Interviewer: The target is the mitochondrial iron-sulfur cluster biosynthesis protein IscA2 from Andalucia godoyi.

Target sequence: MMRFSRRFATLVSSSPDHIVLTPNCVSRLLKVTELKPTKYLRLAVQGGGCSGFSYVFSLEKGPNDDDIVVERQGARVVVDEGSMSLVRGSTVDFVEDMKSRSFQVTVNPNADFTCSCGTSFGLKV

Starting minibinder sequence: DPEKILKQLYLYFRKNDPELGRLVRILYYFLRYQRRKGNKDYRETFRNIIKYIIKKYRARKAAQ

Predicted starting complex, target first:
Amino acid sequence: MMRFSRRFATLVSSSPDHIVLTPNCVSRLLKVTELKPTKYLRLAVQGGGCSGFSYVFSLEKGPNDDDIVVERQGARVVVDEGSMSLVRGSTVDFVEDMKSRSFQVTVNPNADFTCSCGTSFGLKV
Amino acid sequence: DPEKILKQLYLYFRKNDPELGRLVRILYYFLRYQRRKGNKDYRETFRNIIKYIIKKYRARKAAQ
């Protein structure tokens, strides 16, 4: 039985034990949030999509009580407790190419398949 | 009850296919979290999880 709910999210450094934030991710996130109250990039997993699961990114003002906040050089990415078990060890990047300018999960050690758009994935056994 | 079904699948696979059991355990906690958050798509998420587990099970049997 849990005695108390935490009022603060868990803050951890960017690392392969949690989530790796690339320099491009850090740089871009700091830039887009510089003058905004939404300082946090949420990475969530939703059920559904062509591969079974989908990544969802959104900007938010702060974490919830049971979130894990991954920090590098002031940039903050939040992952809810439920999603973390599916994305632990993943790399979050900001990708700019002819097709996209967006935050993406570019490596997920828990995934055995990622669709061509990069937004859906299937989990390894 | 979706969470009970997944828990029973975990207990079965923990003994009979531990690698698949680990996956089912992860998906069980993911589904519980979706219900705790009040996600409207909770039952659709459960159905997708079951389809996914069946797909993995069949692939593993075919590889034997």

Designer: None of these binders has been made or tested, so every structure and binding effect here is a prediction.

Interviewer: Tell me if the first change to the binder, Y33S, compromises binding.

Designer: It doesn't; it is predicted to strengthen it. Y33, on the binder's second helix, lies against target D80 and G82. Serine hydrogen-bonds to D80, and binder K37 gains a salt bridge to the same aspartate. Removing the bulky ring may give polar partners better access to that acidic group. Y33S joins the running best.

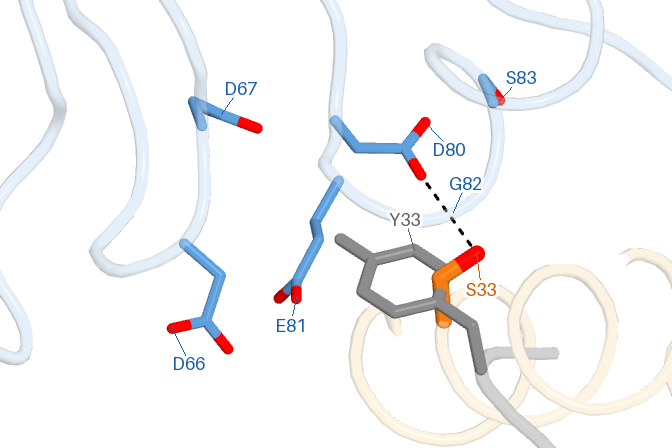
Y33S beside target D80 and G82, with the old side chain gray, the new one orange and target residues blue. Each close-up shows one of several predicted models, with close polar atoms joined by dashes; the description keeps to bonds found in a majority of the models.

Interviewer: Is F30L expected to enhance or reduce affinity?

Designer: It is expected to reduce it. F30, also on helix 2, rests against target V45, Q46, F53, G82 and L86. With leucine, the binder has no reliably predicted placement, so I can only infer that the smaller side chain covers this largely hydrophobic patch less well. F30 stays.

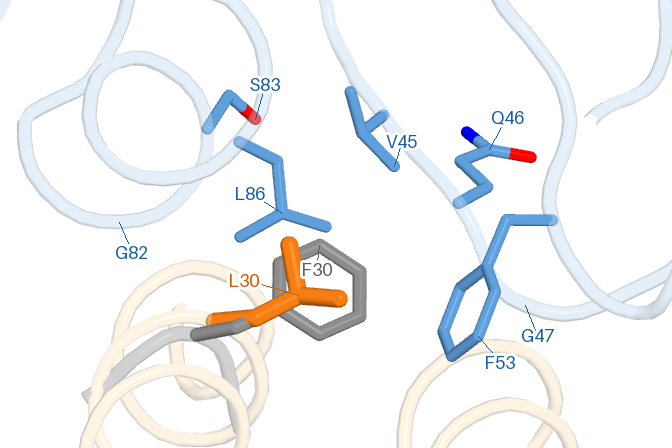
F30L with target V45, Q46, F53, G82 and L86.

Interviewer: Predict the consequence of I54K for target engagement.

Designer: Probably no change. Position 54 is on the binder's third helix, and neither isoleucine nor lysine keeps up any contact with the target, which may be why the added charge matters little. The change is dropped.

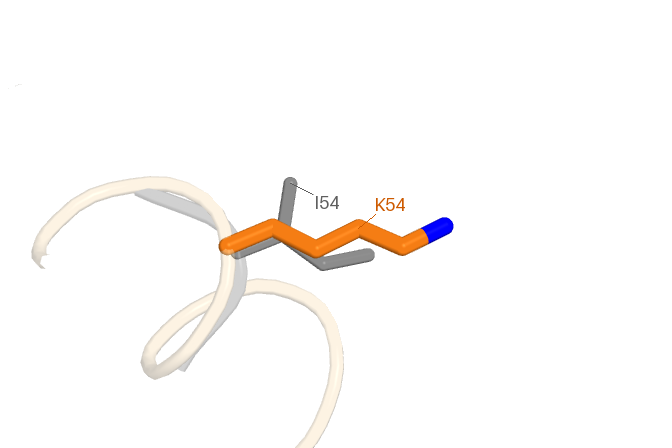
I54K, with no target residue near enough to be drawn.

Interviewer: Are E19A and F30L together harmful or helpful?

Designer: Harmful, the prediction suggests. Binder position 19, on helix 2, only grazes target V125 as glutamate or alanine. L30 retains target V45, F53 and L86 but loses Q46 and G82. Meanwhile binder K37 leans on target D80 and comes near the like charge of target R42. The leucine is the likelier cause, since it also does worse alone. Neither change is kept.

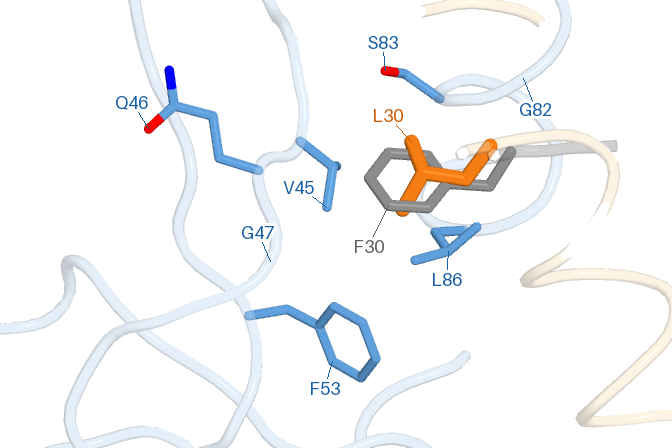
F30L amid target V45, Q46, F53, G82 and L86.

Interviewer: Does I26R compromise binding?

Designer: No, predicted binding is intact and about the same. I26, on helix 2, sits against target S85 and L86. Arginine gives up L86 but stays on S85 and adds a backbone hydrogen bond there. Binder L27 picks up target L86, and binder L23 reaches target V125. The gains and losses may simply cancel, and the running best keeps I26.

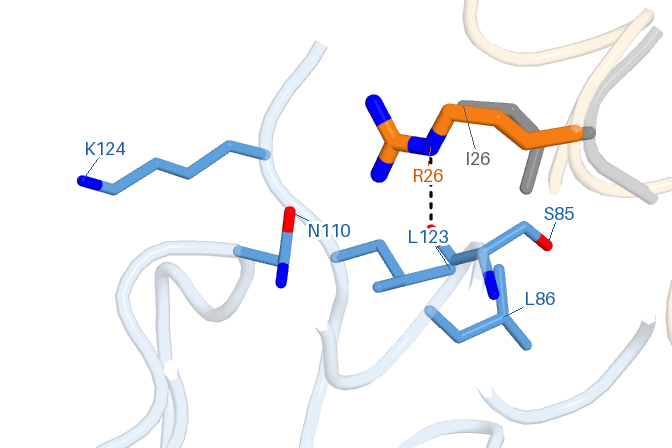
I26R near target S85, L86, N110 and K124.

Interviewer: Would you expect N48H to raise or lower affinity?

Designer: I would expect it to raise it. N48, on helix 3, touches only target G48. Histidine spreads across target G47, G48 and G52 and hydrogen-bonds to the backbones of G48 and G52. Glycines leave their backbone accessible, so a flat ring with polar nitrogens seems well suited to lying against them. N48H is carried forward with Y33S.

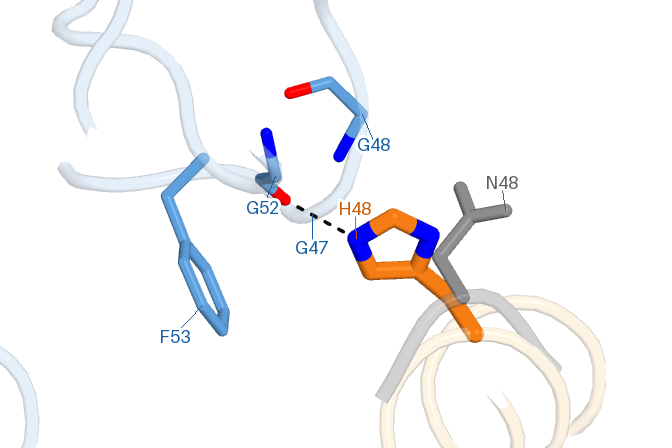
N48H with target G47, G48, G52 and F53.

Interviewer: What do you predict K37H does to target engagement?

Designer: Probably very little. Binder K37, on helix 2, forms a salt bridge with target D80, whereas histidine merely brushes target N64, D65 and D80. The bridge seems dispensable, as often happens where water competes for the charges. K37 remains.

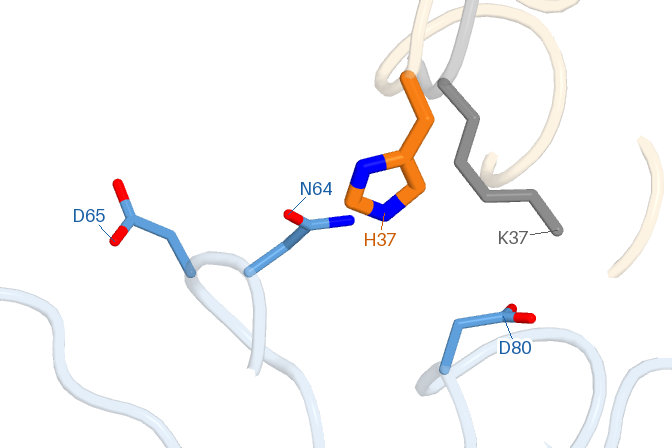
K37H near target N64, D65 and D80.

Interviewer: Is F30N harmful or helpful?

Designer: Very harmful, going by the prediction. In the running best, binder F30 contacts target V45, Q46 and L86. Asparagine yields no trustworthy bound arrangement, so I cannot describe its contacts. A small polar amide is presumably a poor partner for valine and leucine, since it would shed water without gaining hydrogen bonds from those side chains. F30 is retained.

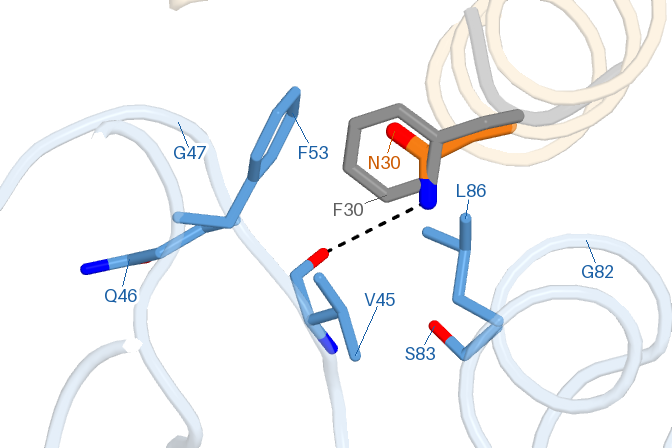
F30N with target V45, Q46, F53 and L86.

Interviewer: Tell me whether L20V compromises binding.

Designer: No, modelled binding is essentially unchanged. Binder L20, on helix 2, only skims target V125, and the shorter valine does the same. There seems to be little contact to lose, and the change is not adopted.

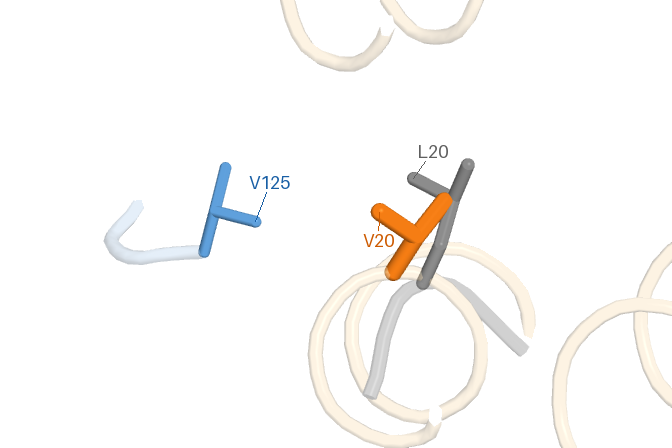
L20V beside target V125.

Interviewer: Is L20F expected to be affinity-enhancing or affinity-reducing?

Designer: Expected to be enhancing. Phenylalanine turns that glancing touch into real packing against target V125, although binder F30 loses its contact with target Q46. The larger ring plausibly spans a gap that leucine and valine leave open. L20F joins Y33S and N48H.

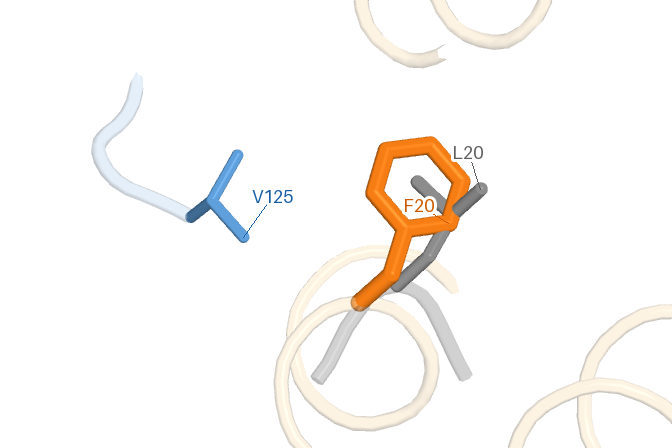
L20F beside target V125.

Interviewer: Predict the consequence of F30L on this running best.

Designer: Probably weaker engagement. Here F30 lies on target V45 and L86, and leucine keeps L86 but trades V45 for target F53. Binder L27 gains target L123, binder H48 gains target F53, and binder K37 loses its bridge to target D80. Leucine falls short in different settings and with different contacts, which suggests that the site needs the ring's size or shape as well as its hydrophobicity. The running best stands.

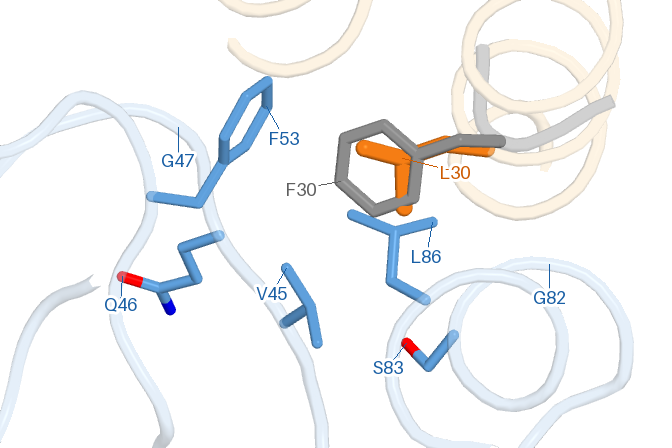
F30L among target V45, F53 and L86.

Interviewer: Is the pair I26R and D41Q harmful or helpful?

Designer: Helpful, according to the prediction. As before, R26 gives up isoleucine's contact with target L86, stays against target S85 and makes a backbone hydrogen bond to it. Now it also hydrogen-bonds to target N110 and the backbone of target K124. Position 41, on helix 3, has no lasting target contact before or after. Elsewhere, binder F30, R36 and H48 gain target S83, N64 and F53 respectively, while binder K37 loses its salt bridge.

Interviewer: Which change deserves the credit?

Designer: That is unresolved. The arginine's new bonds are suggestive, but I26R alone is neutral on an earlier design, and D41Q, which removes a negative charge, has no trial of its own. Both are carried forward.

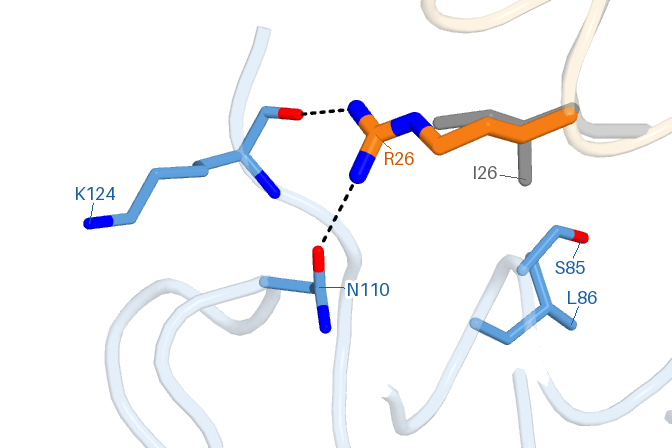
I26R with target S85, L86, N110 and K124.

Interviewer: Tell me if Y52H compromises binding.

Designer: Yes, predicted binding is severely compromised. Y52, on helix 3, lies against target G52 and F53 and hydrogen-bonds to the backbone of target L123. Histidine contacts target F53, G122 and L123 but lacks that bond. Binder R26 and H48 also lose their hydrogen bonds to target S85 and G48 respectively, and new packing by binder L23, F30 and I49 does not compensate. Tyrosine's length and hydroxyl may help seat the wider interface. Y52 stays.

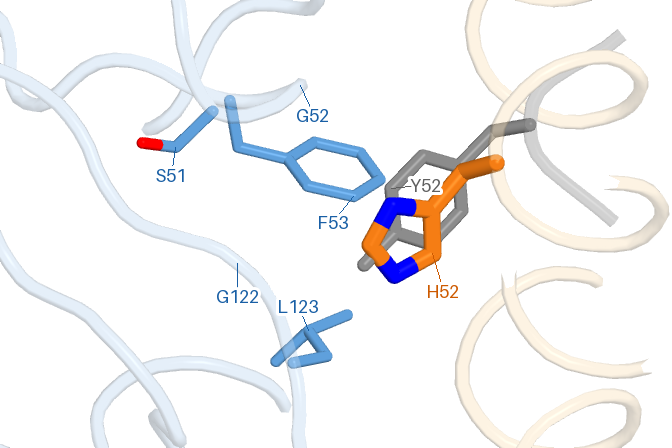
Y52H with target G52, F53, G122 and L123.

Interviewer: Should Y57H enhance or reduce affinity?

Designer: It is expected to do neither. This position on helix 3 makes no consistent target contact with either ring. The same substitution is very costly at binder position 52, so a tyrosine's value appears to depend on what it reaches. The change is left out.

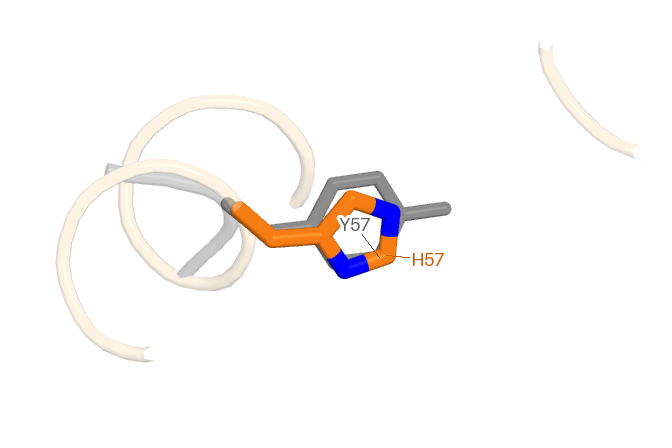
Y57H, with no target residue close enough to show.

Interviewer: What is your prediction for target engagement with E19A alone?

Designer: Probably no change. Both side chains hardly reach target V125, and binder R36 slips off target N64 at no evident cost. This supports reading F30L as the damaging half of the earlier pair. E19 remains.

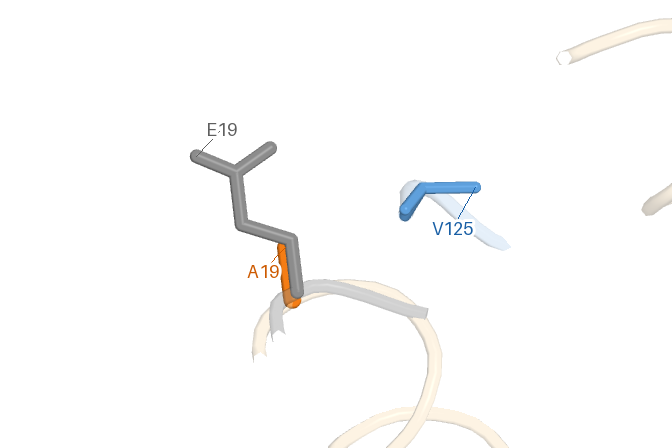
E19A near target V125.

Interviewer: Is L23A harmful or helpful?

Designer: Harmful, as modelled. L23, on helix 2, nestles against target L123, whereas alanine touches target V125 instead. Binder K56 also loses its hydrogen bond to the target L123 backbone. Binder F30 exchanges target S83 for Q46 and G82, and binder R36 leaves target N64 and approaches the like-charged target R42. Leucine's bulk may hold the target's terminal loop where other binder residues can bond to it. L23 is kept.

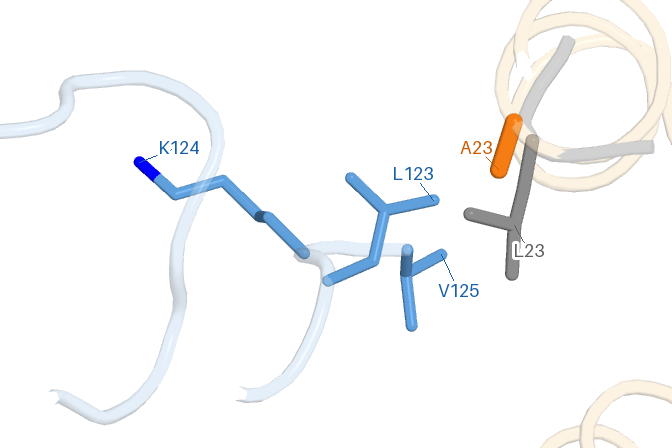
L23A beside target L123, K124 and V125.

Interviewer: Which design is best overall?

Designer: The one carrying L20F, I26R, Y33S, D41Q and N48H. It is predicted to bind far better than the starting design, and its interface is modelled with confidence.

Final sequence: DPEKILKQLYLYFRKNDPEFGRLVRRLYYFLRSQRRKGNKQYRETFRHIIKYIIKKYRARKAAQ

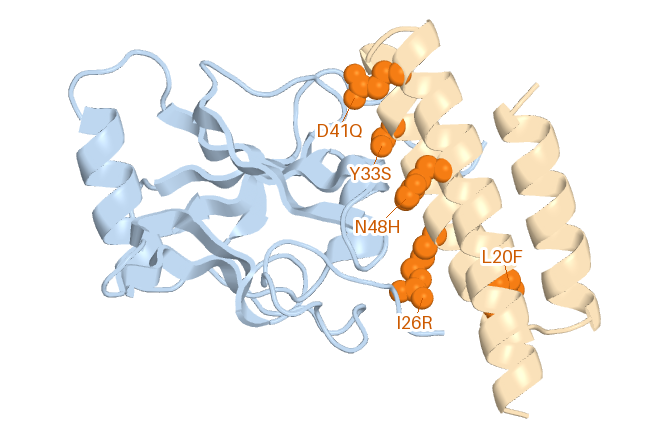
The whole final complex, with the target pale blue, the binder pale orange and the side chains that differ from the start as orange spheres.

Interviewer: What does this target want from a binder?

Designer: On helix 2, the predictions favor large hydrophobic side chains: F30 on the target patch of V45, F53 and L86, L23 against target L123, and F20 reaching target V125. On helix 3, they favor rings that both pack and hydrogen-bond to backbone, with H48 on the target's G47, G48 and G52, and Y52 spanning target F53 and the L123 backbone.

Beside target D80, they prefer a small hydrogen-bonding serine to tyrosine at binder position 33. Binder R26 bonds to target S85, N110 and K124, though its benefit appears only in the trial that includes D41Q. Binder L27 adds hydrophobic packing, and binder R36 and K56 form salt bridges with target D66 and D112 respectively, but no trial probes those positions.

The predictions argue most strongly against asparagine at binder position 30 and histidine at 52, and also against leucine at 30 and alanine at 23. The changes tried at 19, 37, 54 and 57 make little predicted difference on their own.